The starting design is a 122-residue nanobody that sits against a helix of its target, a BLUF domain-containing protein from an unclassified Polynucleobacter.

Target sequence: MALQTTHPSSGPVGDTELVSLSYVSELKQPLETLELMQLVDLAIARNISLNITGVLSCEGNRFCQIIEGPAAAIETLWSSIKNDQRHYNIFTLGTKKIKQRAFANWSMRLIDSKKMATFNPKLKNGD

Starting nanobody: QVQLVETGGGLVQAGGSLRLSCAASGNFSSKTPMGWYRQAPGKQRELVAAILQGGSLIYADSVQGRFTISRDNAKNAVYLQMNSLTPEDTAVYFCNALPPLSDTRGSYKSYWGQGTQVTVSS

However plausible they look, the structures and binding effects described here are computed predictions, not measurements. Residues are numbered sequentially along each chain, with no antibody numbering scheme.

The nanobody's framework covers one end of the helix. Its Tyr37 hydrogen-bonds to the backbone of target Thr33 and Leu34, Leu47 rests on Thr33, Arg45 forms a salt bridge with target Glu32, and Trp112 lies against that same glutamate.

The loops cover the rest. Pro33 in CDR1, Gln53 in CDR2 and Tyr108 in CDR3 gather around target Gln38. Binder Leu52 lies across target Met37 and Asp41, while binder Leu98 meets Leu34 and Glu35. Farther along CDR3, Thr104 reaches target Leu42 and Arg46, and the Gly106 backbone hydrogen-bonds to target Arg86.

## Round 1: Gly54→Ser

The substitution Gly54→Ser, in CDR2, is predicted to boost binding greatly. Glycine only grazes target Asp41, whereas serine hydrogen-bonds to it through both backbone and side chain. A small hydroxyl is a natural partner for a carboxylate, and this pairing probably outweighs the loss of packing between binder Tyr108 and target Gln38. The variant becomes the reference, the best design so far, on which new substitutions are made and against which they are judged.

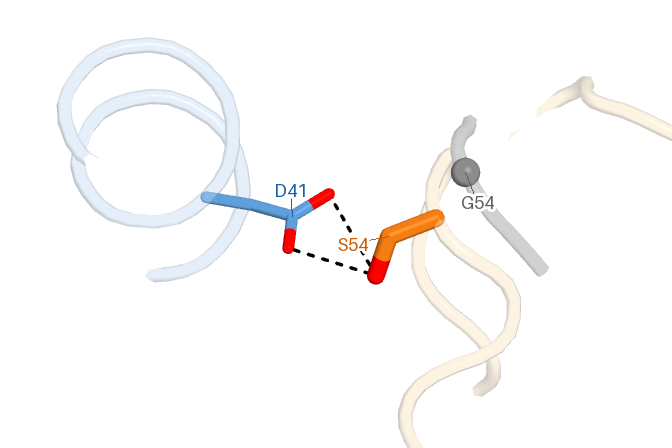
Gly54→Ser beside target Asp41, with the old residue in gray, the new side chain in orange and the target residue in blue. Dashes in these pictures mark polar contacts in a single prediction; the text counts only contacts that most of the models share.

## Round 2: Leu98→Trp

In CDR3, Leu98→Trp is strongly disfavored by the calculation. Leucine fits against target Leu34 and Glu35, but with tryptophan the nanobody cannot be placed reliably, so there are no new contacts to interpret. The indole ring may simply be too large for the space. Leu98 stays.

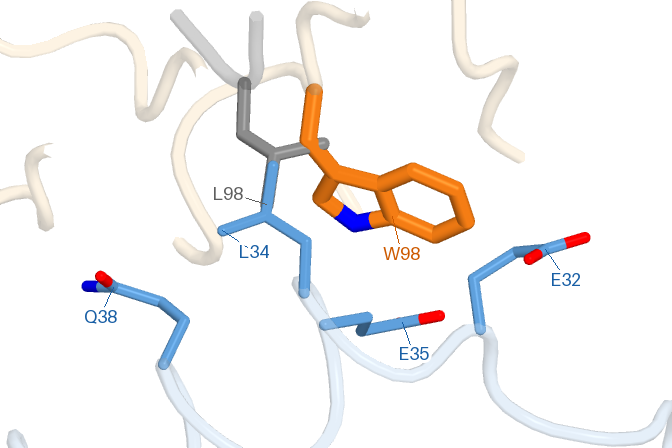
Leu98→Trp with target Glu32, Leu34, Glu35 and Gln38.

## Round 3: Leu52→Asn

The CDR2 substitution Leu52→Asn ranks far lower than the reference and is dropped. Leucine covers target Met37 and Asp41, while the asparagine variant yields no trustworthy binding arrangement. The side chains are similar in size, which suggests that a polar amide is a poor replacement for hydrocarbon next to methionine.

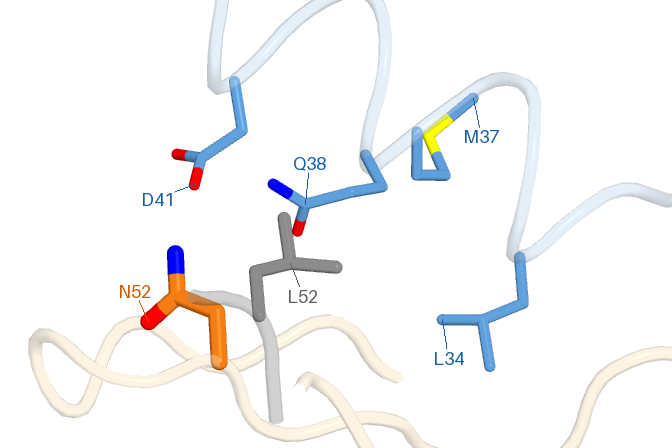
Leu52→Asn laid onto the reference pose, with target Leu34, Met37, Gln38 and Asp41.

## Round 4: Ser54→Thr

With Ser54→Thr in CDR2, the nanobody is predicted to bind worse. Threonine keeps serine's hydrogen bonds to target Asp41 and adds packing against it. Nearby, binder Leu52 and Gln53 gain contacts with target Gln38, and binder Ser56 gains a hydrogen bond to Asp41. These additions do not explain the decline, though the extra methyl group could strain the loop. Serine is retained.

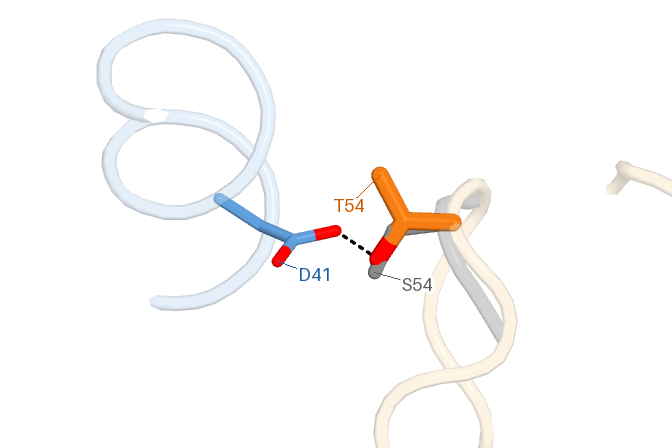
Ser54→Thr beside target Asp41, with the reference binder laid onto the new pose.

## Round 5: Ser110→Leu

Ser110→Leu, late in CDR3, is predicted to diminish binding. Serine hardly reaches target Glu35, while leucine lies against both Glu32 and Glu35. Meanwhile, binder Leu98 loses target Leu34 and picks up Gln38. Putting a greasy group beside acidic residues while giving up a leucine-to-leucine contact is plausibly a poor trade. The reference keeps Ser110.

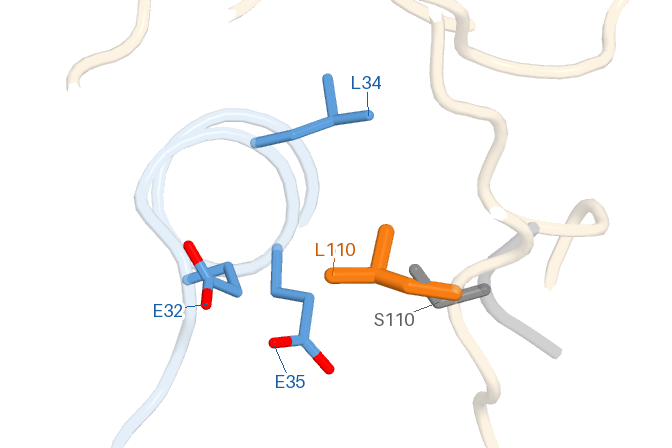
Ser110→Leu with target Glu32, Leu34 and Glu35.

## Round 6: Pro99→Val

The calculation favors Pro99→Val in CDR3. Neither residue makes a lasting contact with the target, but binder Tyr108 now returns to target Gln38, packing against it and forming a hydrogen bond. The benefit therefore seems indirect: removing proline's backbone constraint may let the loop present its tyrosine better. The new reference carries both Ser54 and Val99.

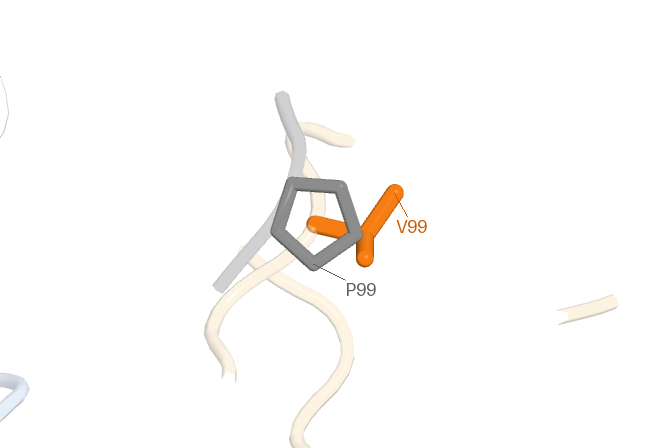
Pro99→Val, with no target residue near enough to be drawn.

## Round 7: Ser54→Asp

Back in CDR2, the Ser54→Asp variant is predicted to bind far worse. Serine's hydroxyl can donate a hydrogen bond to target Asp41, whereas aspartate would confront it with another negative charge. No dependable pose emerges, so repulsion is a likely explanation that cannot be checked against contacts. Ser54 remains.

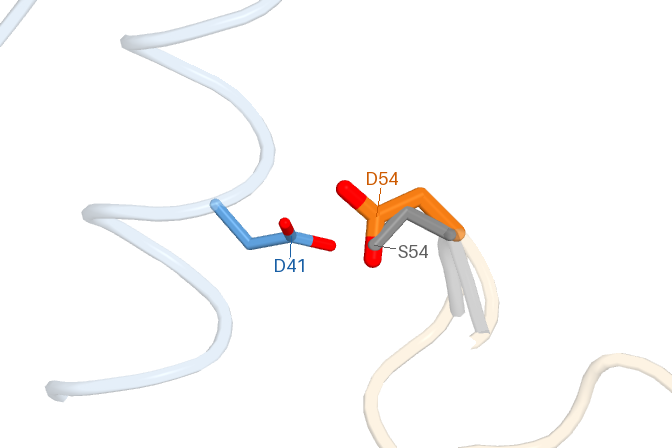
Ser54→Asp laid onto the reference pose, next to target Asp41.

## Round 8: Gly35→Phe

Gly35→Phe, in CDR1, ranks much lower and is set aside. Glycine just brushes target Leu34, and with phenylalanine the calculation finds no convincing placement for the nanobody. The absence of a side chain here may be what leaves room for the target helix to approach.

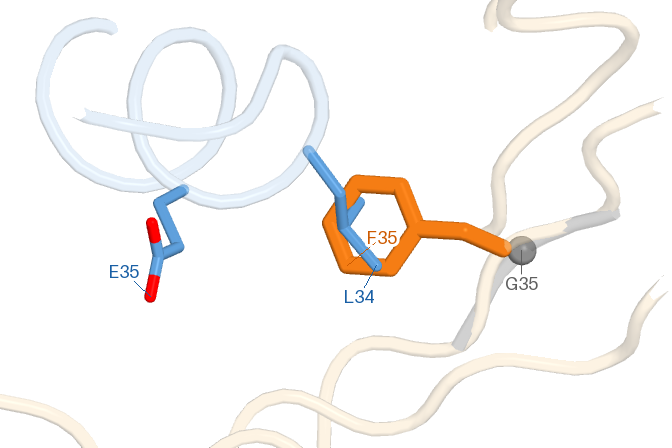
Gly35→Phe laid onto the reference pose, with target Leu34 and Glu35.

## Round 9: Arg105→Tyr

The CDR3 substitution Arg105→Tyr leaves predicted binding about the same. Arginine skims target Leu42 and Arg86, while tyrosine settles against Leu42. An aromatic ring suits a leucine neighbor, but this contact may be too peripheral to matter much. Arg105 is kept.

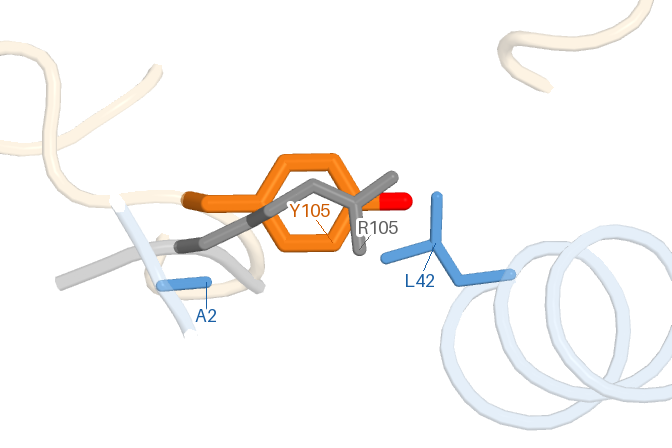
Arg105→Tyr with target Ala2 and Leu42.

## Round 10: Leu52→Ile

Leu52→Ile in CDR2 is disfavored by the calculation. Isoleucine still touches target Asp41 but loses Met37. Binder Ile58 picks up that methionine and Gln53 adds a hydrogen bond to target Gln38, apparently without making up the difference. Because leucine and isoleucine are isomers, the result suggests that branching matters here as well as hydrophobicity. The reference is unchanged.

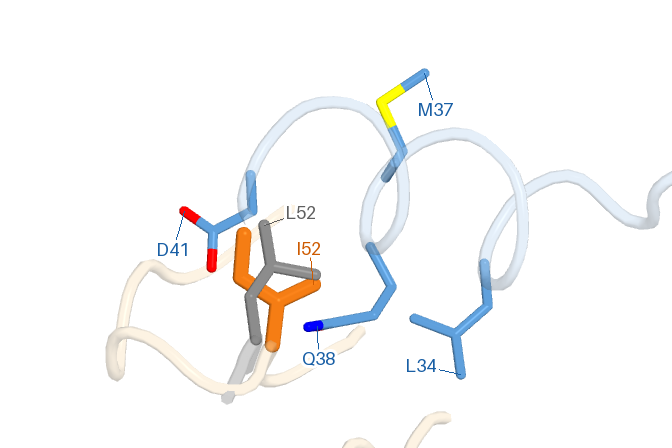
Leu52→Ile among target Leu34, Met37, Gln38 and Asp41.

## Round 11: Leu52→Arg

At the same position, Leu52→Arg is predicted to diminish binding. Arginine preserves the packing with target Met37 and turns the Asp41 contact into a salt bridge. However, the backbone hydrogen bonds from binder Gln53 to target Gln38 and from binder Ser54 to Asp41 disappear. Packing also shifts, with binder Tyr37 trading target Leu34 for Glu32 as binder Pro33 and Ala50 meet Leu34. Accommodating the long side chain seems to cost more than the charge pair returns, so leucine stays.

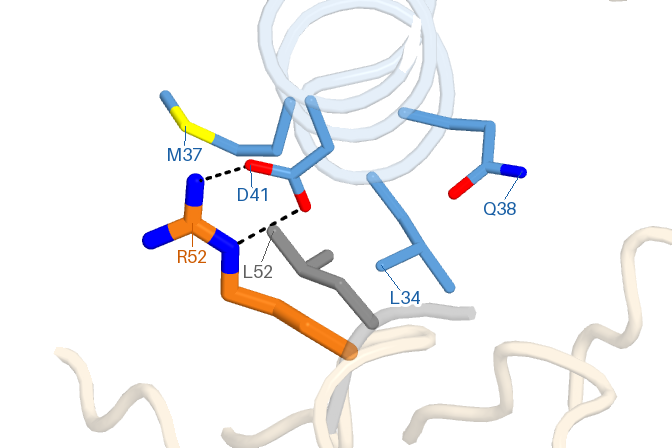
Leu52→Arg with target Leu34, Met37, Gln38 and Asp41.

## Round 12: Leu98→Gly

Leu98→Gly in CDR3 ranks far lower. In the current reference, leucine spans target Leu34, Glu35 and Gln38, while glycine keeps only a faint touch on Leu34. Binder Pro33 gains contact with Leu34, but removing the side chain probably leaves a central gap and may loosen the loop. The substitution is discarded.

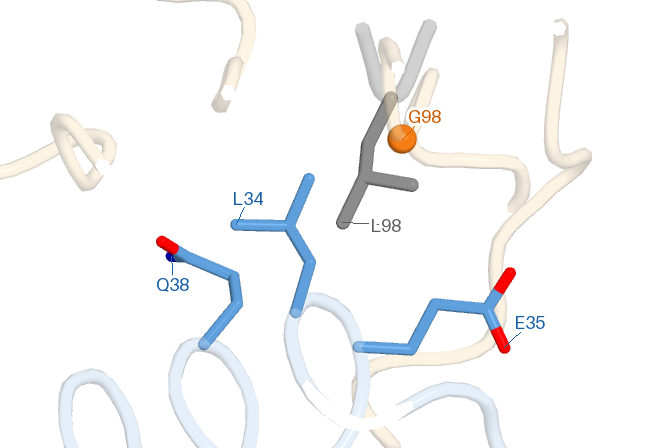
Leu98→Gly with target Leu34, Glu35 and Gln38.

## Round 13: Ser56→Arg

With Ser56→Arg in CDR2, the design ranks about level with the reference. Serine's marginal contact with target Asp41 becomes a salt bridge. The attraction may be offset by the cost of pulling charged groups from water and restraining a flexible side chain. Ser56 carries forward.

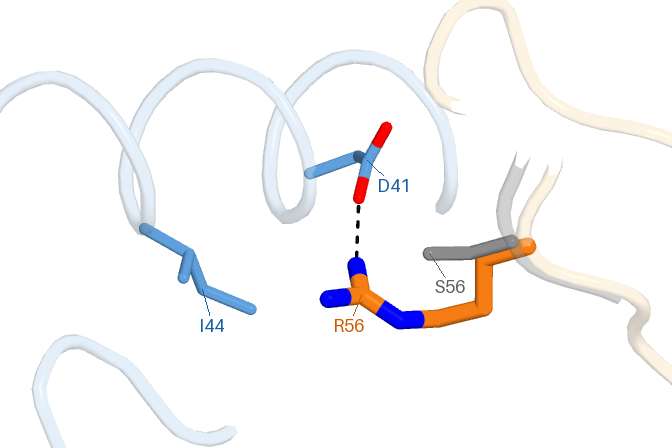
Ser56→Arg near target Asp41 and Ile44.

## Round 14: Leu52→Phe

The calculation strongly disfavors Leu52→Phe in CDR2. The ring keeps leucine's contacts with target Met37 and Asp41 and extends to Leu34 and Gln38. Binder Ile58 also meets Met37, and binder Asn96 meets Leu34. The contacts alone do not account for the large drop, but a rigid, bulky ring may keep the surfaces from seating comfortably. Leu52 is retained.

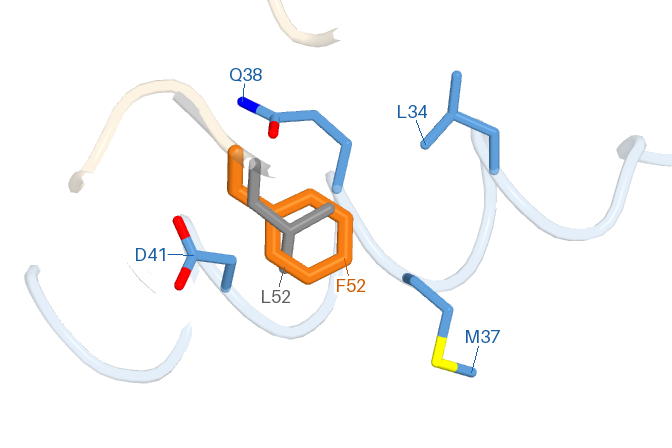
Leu52→Phe among target Leu34, Met37, Gln38 and Asp41.

## Round 15: Ser107→Ala

Ser107→Ala in CDR3 makes no appreciable difference to predicted binding. Both residues sit at the edge of contact with target Arg86, suggesting that the hydroxyl contributes little. The reference keeps its serine.

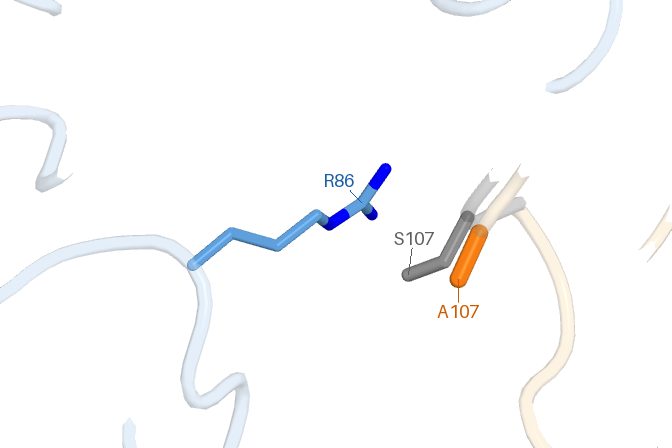
Ser107→Ala beside target Arg86.

## Round 16: Leu98→Phe

The CDR3 variant Leu98→Phe is predicted to bind much worse and is not adopted. Phenylalanine maintains contact with target Glu35 and Gln38 but loses Leu34. A flat ring apparently cannot reproduce leucine's fit against that hydrophobic side chain.

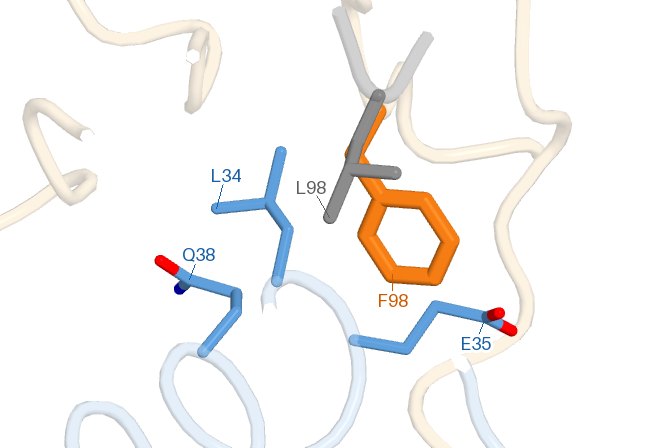
Leu98→Phe with target Leu34, Glu35 and Gln38.

## The final design

The best design overall is the reference from round 6, combining Gly54→Ser and Pro99→Val. It ranks far higher than the starting nanobody, and its interface is predicted with moderate confidence.

Final nanobody: QVQLVETGGGLVQAGGSLRLSCAASGNFSSKTPMGWYRQAPGKQRELVAAILQSGSLIYADSVQGRFTISRDNAKNAVYLQMNSLTPEDTAVYFCNALVPLSDTRGSYKSYWGQGTQVTVSS

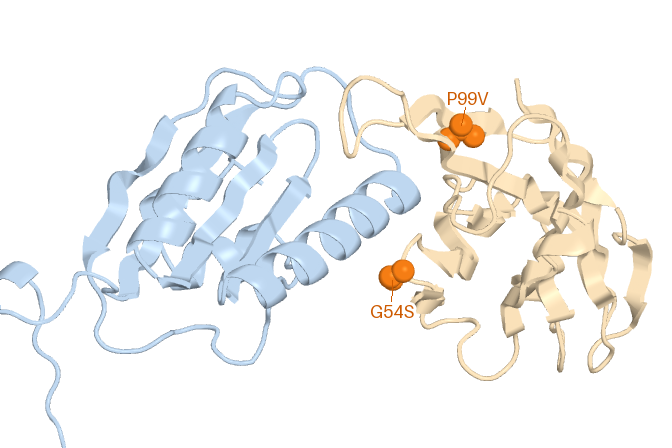
The final complex, with the target in pale blue, the binder in pale orange and the side chains from Gly54→Ser and Pro99→Val as orange spheres.

## What this target wants

The predictions favor a close aliphatic fit along the target helix. Binder Leu52 covers target Met37 and Asp41, and binder Leu98 covers Leu34, Glu35 and Gln38. Leucine outranks every replacement tried at either position. Framework residues Tyr37, Arg45, Leu47 and Trp112 hold the target from Glu32 to Leu34 in the model, though none is tested by substitution.

Around that core, the calculation prefers well-placed hydrogen bonds. At binder position 54, facing target Asp41, it favors a small neutral donor, with serine ahead of glycine, threonine and aspartate. At position 99 it favors valine over proline, possibly because this helps Tyr108 join Pro33 and the Gln53 backbone around target Gln38.

The predictions argue against aromatic bulk at binder positions 35, 52 and 98, a polar side chain at 52, a missing one at 98, a negative charge at 54 and leucine at 110. The substitutions tried at 105, 56 and 107 are tolerated without benefit. Extra contacts, even salt bridges to target Asp41, are not enough in themselves to improve predicted binding, which appears to depend on keeping the leucines seated and the neighboring hydrogen bonds intact.